# Shaping a minibinder against a lipocalin-like protein

Our target was a lipocalin-like domain-containing protein from Flavobacteriaceae.

Target sequence: MILSFISCSEKIVGEWNVHKYQITKPGVENITLTNIGTMTFKSNHKGEKNLDYTVLGMQKKDNVSFTWKLTENYITIDSENSDFAKTWIILENKNSSQIWKSTNGENEVQTLELSK

Starting binder: NEELRQQYEQMRKTAEEFEFMILVMMRRIAASAGSGSEELEEDIRVLVRVGRELERMRRQMEGLLEAILAQQQ

Co-folded model of the target and the binder:
Amino acid sequence: MILSFISCSEKIVGEWNVHKYQITKPGVENITLTNIGTMTFKSNHKGEKNLDYTVLGMQKKDNVSFTWKLTENYITIDSENSDFAKTWIILENKNSSQIWKSTNGENEVQTLELSK
Amino acid sequence: NEELRQQYEQMRKTAEEFEFMILVMMRRIAASAGSGSEELEEDIRVLVRVGRELERMRRQMEGLLEAILAQQQ
Repeated sequence: MILSFISCSEKIVGEWNVHKYQITKPGVENITLTNIGTMTFKSNHKGEKNLDYTVLGMQKKDNVSFTWKLTENYITIDSENSDFAKTWIILENKNSSQIWKSTNGENEVQTLELSK
Repeated sequence: NEELRQQYEQMRKTAEEFEFMILVMMRRIAASAGSGSEELEEDIRVLVRVGRELERMRRQMEGLLEAILAQQQ
């Protein structure tokens, strides 16, 4: 059994459905988007995303590859021209479920929920 | 060297992101004072976790800065 050597990276590896993307800002109604696409995390710390969503009337398509770095408590995604290229605090890290929170530098909190 | 400087800058950007998240969480908690909701409890839990990670990052950044300065001799 090799629990301590595979715990951080192995759970996130694979293809995930981004089933919820929520944006919150103090004093503003929450924006909740569902089923916006997929994110695939590869064991070589590269990834692919195929995301299509609309926020405040602006459609965004994000099919840009990325790299990622995972710790026990947060994941940093590096990608060009992506709303998701930032550091996310991990609230849930399970084999079939991920819940992350972050900010986009505009005093907003973003929540991502991924499922397999 | 350049690797250490890159590590420092990456961590500084992450720390800034956590600082903004702390401000947002504190504002949300203040707006929910007296409610006792599950959302409030989650915001407090996030605030505490981000605060602890930020503290760890700042200590690591201090070490990186010391290493960078030592290499400029």

All structures and binding effects here are model predictions, and experiments might show otherwise.

## The first helix near target Thr87 and Ile89

We began with histidine in place of the binder's Glu17 and valine in place of Phe18. This variant was predicted to bind better than the starting design, and it became the incumbent. His17 kept glutamate's hydrogen bond and packing with target Thr87. The smaller Val18 held on to target Tyr74 but let go of Thr87 and Ile89. Elsewhere, binder Thr14 reached target Thr71 and binder Arg49 engaged target Leu91, while binder Glu53 stopped packing against target Asn73. The helices may have settled differently, but neither replacement alone could be credited.

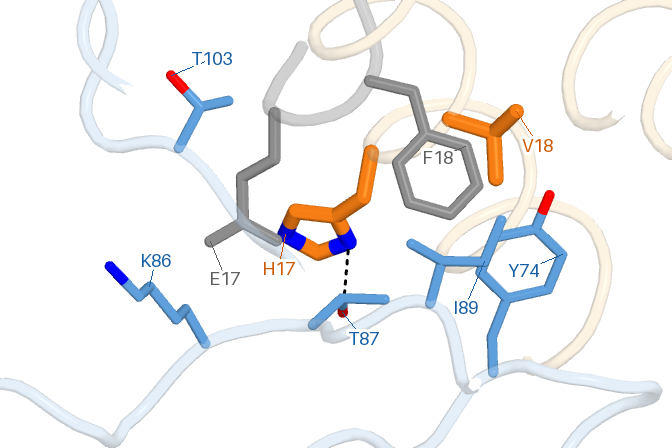
Histidine in place of Glu17 and valine in place of Phe18 near target Tyr74, Thr87 and Ile89, with old side chains gray, new ones orange and target residues blue. These views use one predicted model apiece and draw its polar contacts as dashes; the text follows the consensus of the predictions, so the two can differ.

Next came arginine in place of binder Lys13. The modelled interface was plausibly as stable as before, so the incumbent stayed. Both side chains are long and positive, and neither made lasting contact with the target.

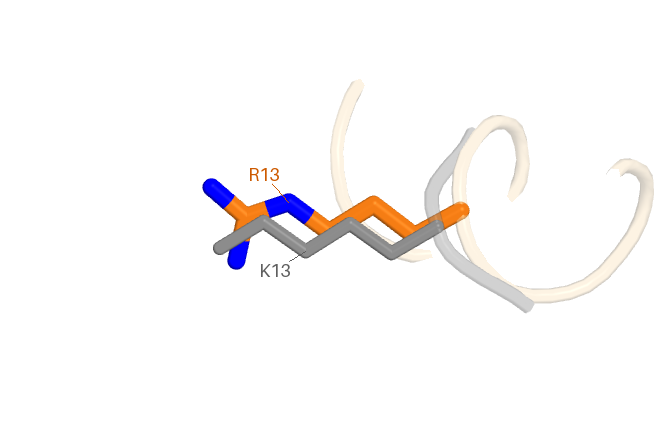
Arginine in place of Lys13, with no target residue near enough to draw.

With phenylalanine in place of binder Met21, the predicted affinity rose, and we had a new incumbent. Methionine had rested on target Ile89, Ser102 and Thr103. The ring kept those partners and added Lys101 and Val109, probably because a broad, rigid face covered these strands more fully. That apparently outweighed the loss of binder Glu42's packing on target Lys101, and of hydrogen bonds from binder Arg49 and Glu53 to target Ile90 and Tyr74, respectively.

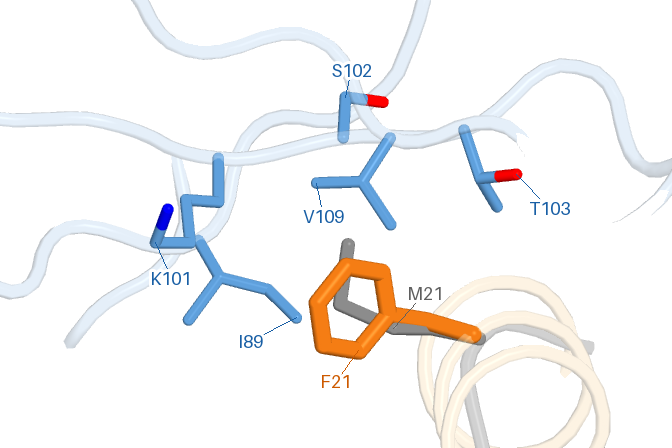
Phenylalanine in place of Met21, among target Ile89, Lys101, Ser102, Thr103 and Val109.

## Along the first helix, from target Thr71 to Asn107

In the presence of phenylalanine in place of binder Leu4 and alanine in place of Gln10, predicted binding was diminished, and we kept the incumbent. Leu4 had only grazed target Leu3, and the ring found no regular partner. Gln10 had brushed target Lys69 and Thr71, alanine brushed only Thr71, and binder Met11 lost its packing there. A looser hold on Thr71 may have mattered, though the replacements were not tested apart.

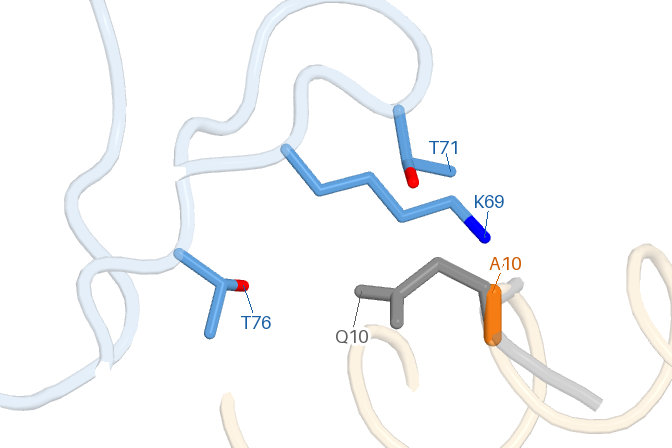
Alanine in place of Gln10, near target Lys69, Thr71 and Thr76.

The variant with tyrosine in place of binder Val24 was predicted to bind far worse than the incumbent and was dropped. Valine had nestled against target Thr103 and Asn107. With tyrosine, no reliable bound arrangement emerged, so we could only infer that the ring was too large for that space.

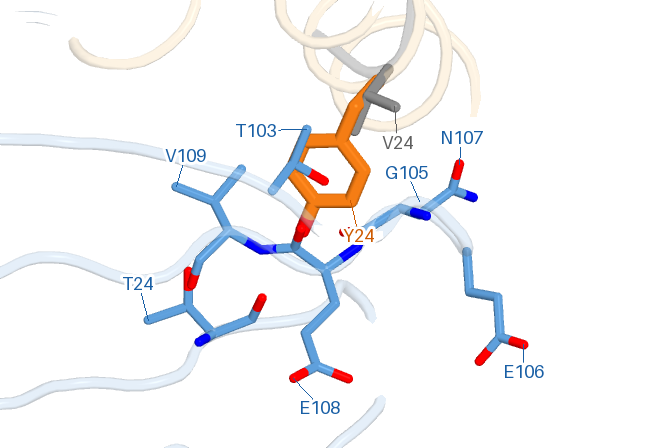
Tyrosine in place of Val24, overlaid on the earlier design's pose, near target Thr103, Asn107 and Val109.

After glutamate went in place of binder Arg27, the computed interface seemed about as stable, leaving the incumbent unchanged. Either side chain only skimmed target Asn107, which may be why reversing the charge mattered so little.

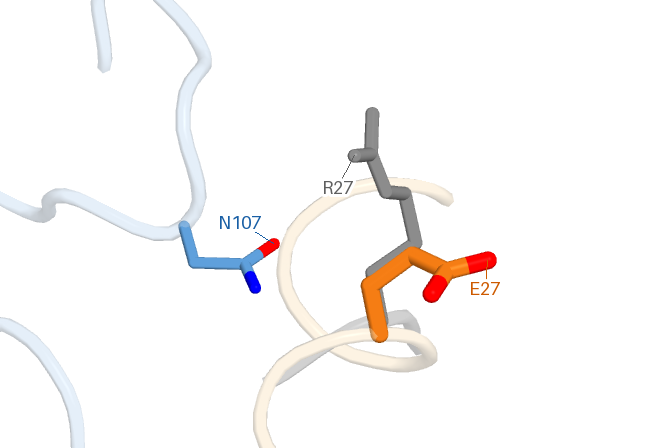
Glutamate in place of Arg27, beside target Asn107.

With glutamine in place of binder Phe20, the expected affinity fell sharply, and the incumbent stood. The ring had lain across target Thr103, Asn104 and Gly105, whereas glutamine reached only Thr103. Binder Arg28 also lost target Asn107, and Met11 lost target Thr71. Binder Arg27 now packed on Asn107, and Arg56 formed a salt bridge with target Glu72, without making up the difference. Glycine leaves its backbone exposed, and a flat ring probably covered this loop better than a flexible amide.

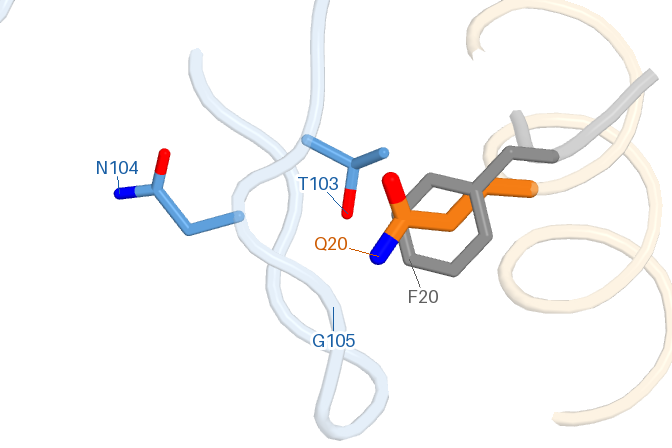
Glutamine in place of Phe20, at target Thr103, Asn104 and Gly105.

Proline in place of binder Met11 appeared to weaken binding in the prediction, and we set it aside. Methionine's packing on target Thr71 vanished, as did binder Met57's on target Glu72, although the Arg56 salt bridge appeared again. Proline cannot donate a backbone hydrogen bond, so it may also have distorted the helix.

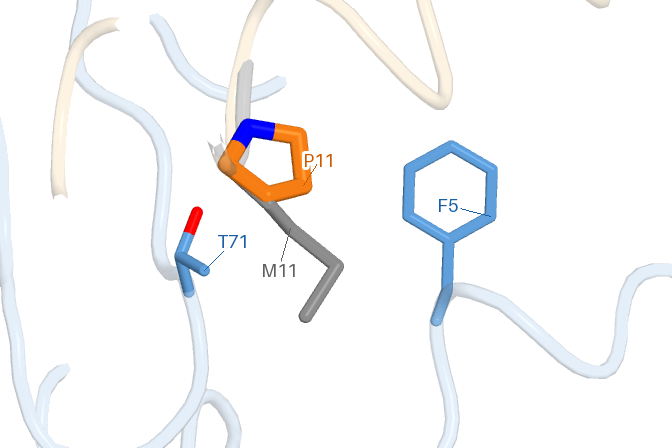
Proline in place of Met11, with target Phe5 and Thr71.

## The second helix, from target Tyr74 to Asn30

The following step put isoleucine in place of binder Leu54 and valine in place of Met57. The variant was computed to be a much poorer binder than the incumbent and went no further. Leu54 had lightly touched target Tyr74, and Met57 had packed against Glu72 and Tyr74. The variant could not be placed with confidence. Valine lacks methionine's reach, and both new residues branch near the backbone, which helices tend to disfavor, but either could have been responsible.

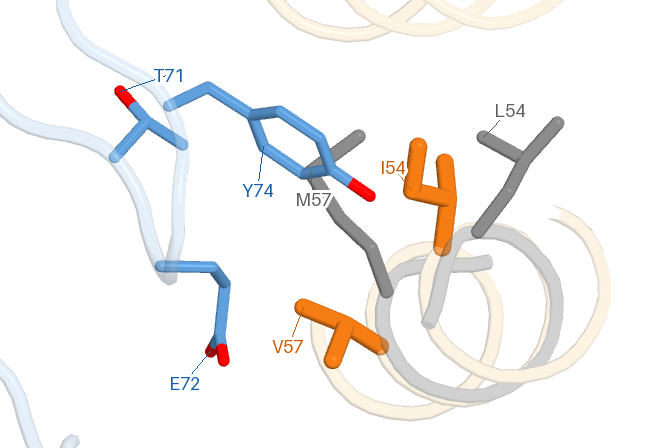
Isoleucine in place of Leu54 and valine in place of Met57, overlaid on the earlier design's pose, near target Thr71, Glu72 and Tyr74.

With asparagine in place of binder Glu39 and threonine in place of Arg49, the predicted interface was plausibly less stable, so the incumbent remained. Glu39's hydrogen bond to target Asn30 faded to a glancing touch. Arg49 had packed on target Leu91 and hydrogen-bonded to its backbone, and threonine did neither. Binder Met57 also slipped off target Glu72. Both new side chains were probably too short, though their effects could not be separated.

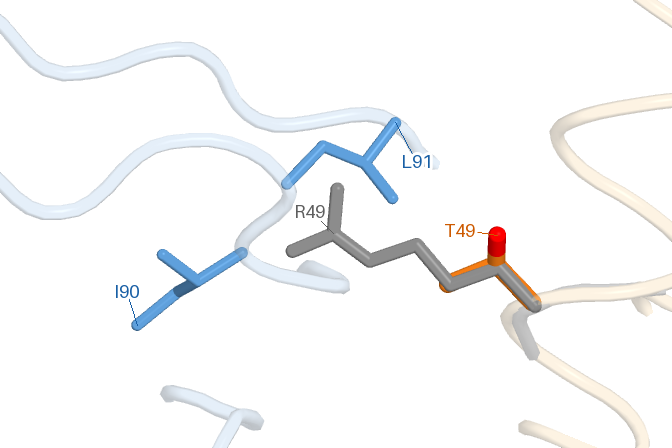
Threonine in place of Arg49, near target Ile90 and Leu91.

With histidine in place of binder Glu39, the modelled affinity stayed about where it was, and so did the incumbent. Histidine preserved the hydrogen bond to target Asn30 and added packing on Thr24. Binder Arg28 and Glu38 gained contacts with target Thr24 and Asn30, respectively, but binder Phe21 lost target Val109. The gains and the loss may have cancelled.

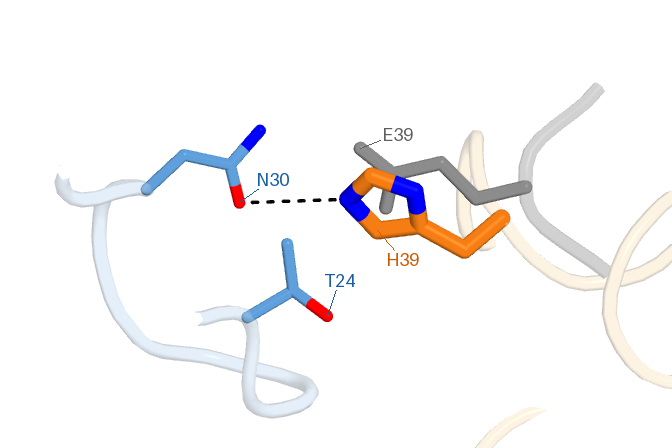
Histidine in place of Glu39, beside target Thr24 and Asn30.

In the presence of tyrosine in place of binder Val50 and valine in place of Gln60, computed binding was greatly diminished, and we discarded the pair. Val50 had simply packed on target Ile89. Tyrosine added packing on Asn73 and Tyr74 and hydrogen bonds to the backbone of Asn73 and Ile90, while Val60 lost glutamine's faint touch on target Glu72. Binder Arg49 gained a bond to Ile90, but Met11 and Met57 came away from target Thr71 and Glu72. The ring may have wedged that edge open, although this step changed both positions at once.

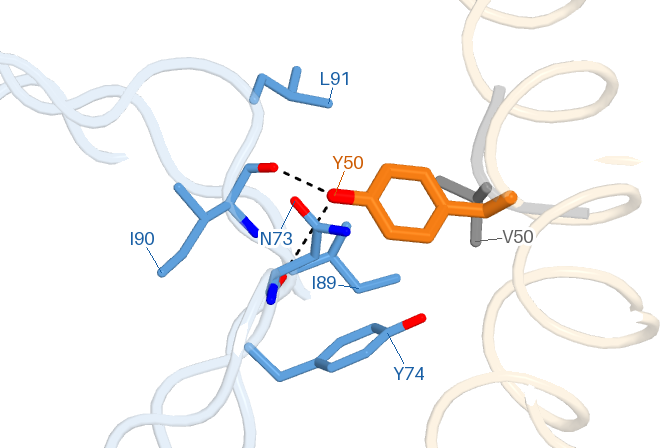
Tyrosine in place of Val50, among target Asn73, Tyr74, Ile89, Ile90 and Leu91.

## Both helices over the target's strands

The variant with tyrosine in place of binder Met25 and valine in place of Arg28 was predicted to bind about as well as the incumbent, which we retained. Methionine had scarcely reached target Val109, whereas tyrosine packed on it and on Lys101. Valine packed on target Thr24 and Pro26 but gave up arginine's hydrogen bonds to Thr24 and Asn107 and its packing on Asn107 and Val109. Along the helix, His17 and Val18 gained contacts while Met11, Phe20 and Val24 lost some. New packing may have offset lost hydrogen bonds.

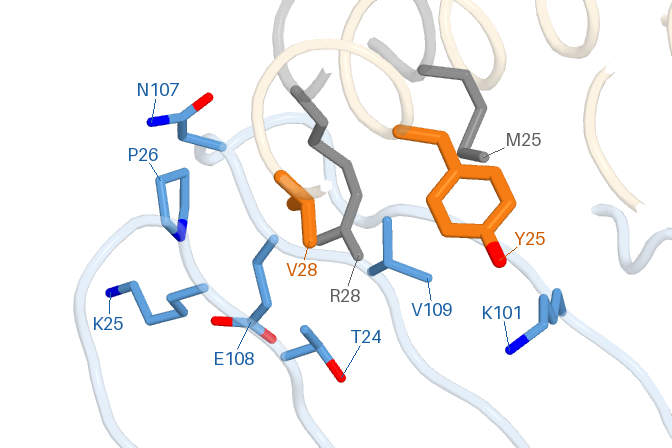
Tyrosine in place of Met25 and valine in place of Arg28, near target Thr24, Pro26, Lys101, Asn107 and Val109.

After lysine went in place of binder Phe21, the interface was predicted to be far less stable, and we kept the ring. No trustworthy complex emerged. Methionine and phenylalanine had both supplied a nonpolar surface for target Ile89 and its neighbors, whereas lysine would presumably bury a positive charge beside target Lys101.

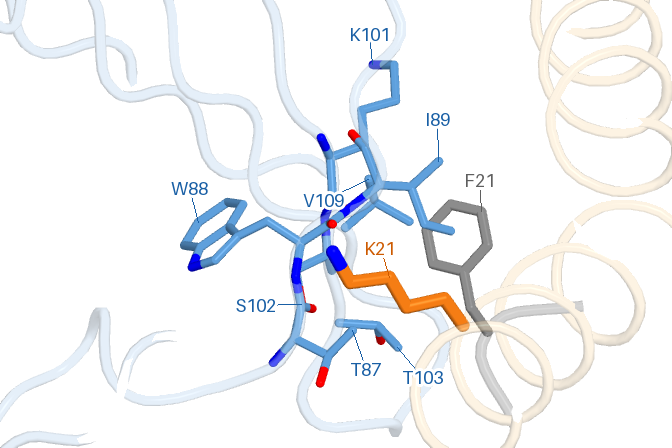
Lysine in place of Phe21, overlaid on the earlier design's pose, near target Ile89, Lys101, Thr103 and Val109.

With tyrosine in place of binder Val50 on its own, the predicted affinity fell steeply, and the incumbent held. Beyond valine's partner, target Ile89, the ring packed on Tyr74 and Leu91 and hydrogen-bonded to Ile90's backbone. Yet binder Met11 and Met57 again lost target Thr71 and Glu72, and Phe21 lost target Val109. Tyrosine alone thus sufficed for a large loss, probably by gaining local contacts at the expense of the wider fit.

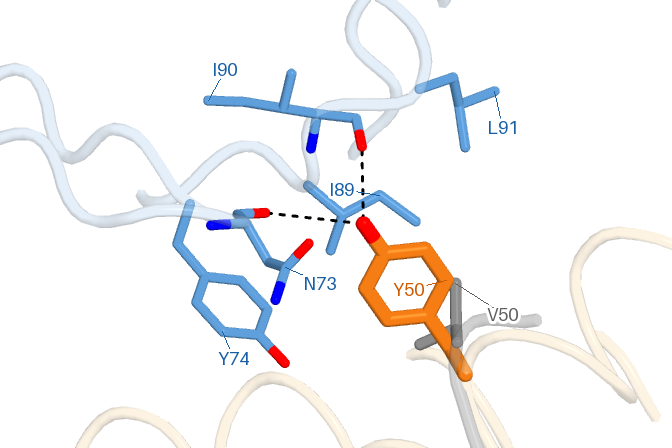
Tyrosine in place of Val50 alone, with target Tyr74, Ile89, Ile90 and Leu91.

## Polar contacts at target Thr87 and Asn73

In the presence of aspartate in place of binder His17, predicted binding was enhanced, and this became the incumbent. Like histidine and glutamate before it, aspartate packed on target Thr87 and hydrogen-bonded to it. Binder Phe20 lost its contact with target Asn104. A short carboxylate may suit threonine's hydroxyl, but the contacts did not explain the gain.

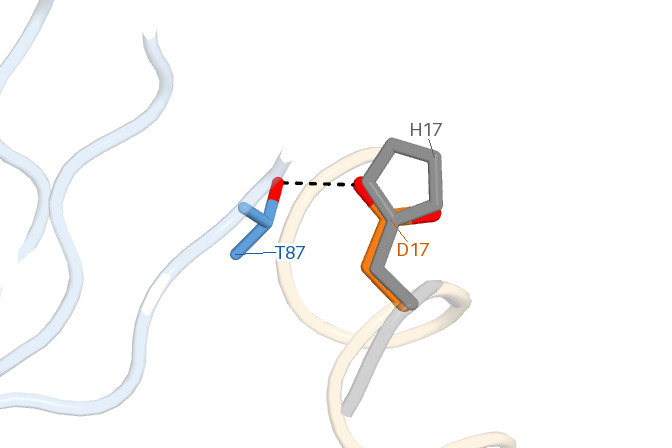
Aspartate in place of His17, beside target Thr87.

The variant with tyrosine in place of binder Glu53 was expected to bind far worse than the incumbent and was not kept. Glutamate had rested against target Asn73, and the variant had no dependable docked position. Perhaps the rigid ring crowded a turn that a flexible side chain could accommodate.

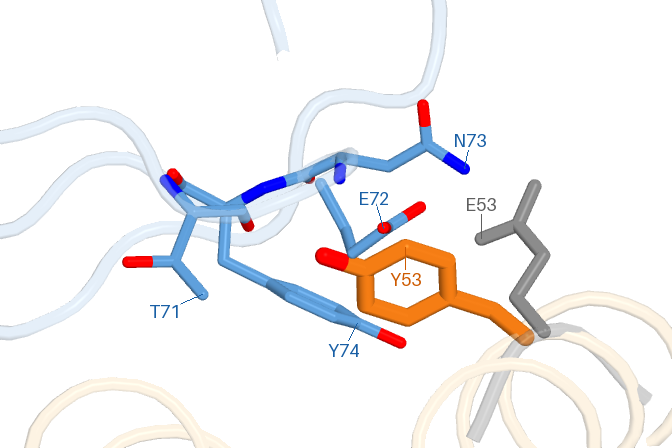
Tyrosine in place of Glu53, overlaid on the earlier design's pose, near target Thr71, Glu72, Asn73 and Tyr74.

## The whole interface

The best design carried Asp17, Val18 and Phe21. It was predicted to bind far better than the start, with a confidently modelled interface.

Final binder: NEELRQQYEQMRKTAEDVEFFILVMMRRIAASAGSGSEELEEDIRVLVRVGRELERMRRQMEGLLEAILAQQQ

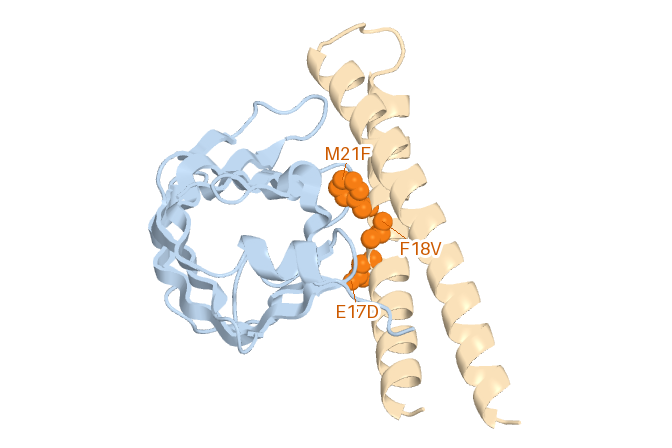
The final complex, with the target pale blue, the binder pale orange and side chains that differ from the start as orange spheres.

So what did this target want? The predictions favored phenylalanine at binder position 21, over target Ile89, Lys101 and Val109, and another at 20, against target Thr103 and Gly105. They favored compact valines at 24 and 50, and a hydrogen-bonding partner for target Thr87 at 17, with aspartate preferred. Val18, on target Tyr74, was supported only as part of a pair.

Around that center, the predictions favored keeping binder Met11 and Glu53. Paired replacements suggested, less firmly, keeping the reach of Arg49 toward target Leu91 and of Met57 toward Glu72 and Tyr74. Position 39 could bond to target Asn30 through glutamate or histidine, and positions 13 and 27 tolerated the changes tried.

The predictions argued against lysine at 21, glutamine at 20, proline at 11, and tyrosine at 24, 50 or 53. An added ring seemed to help where it had room to lie, while extra contacts counted for little when the rest of the binder lost its fit.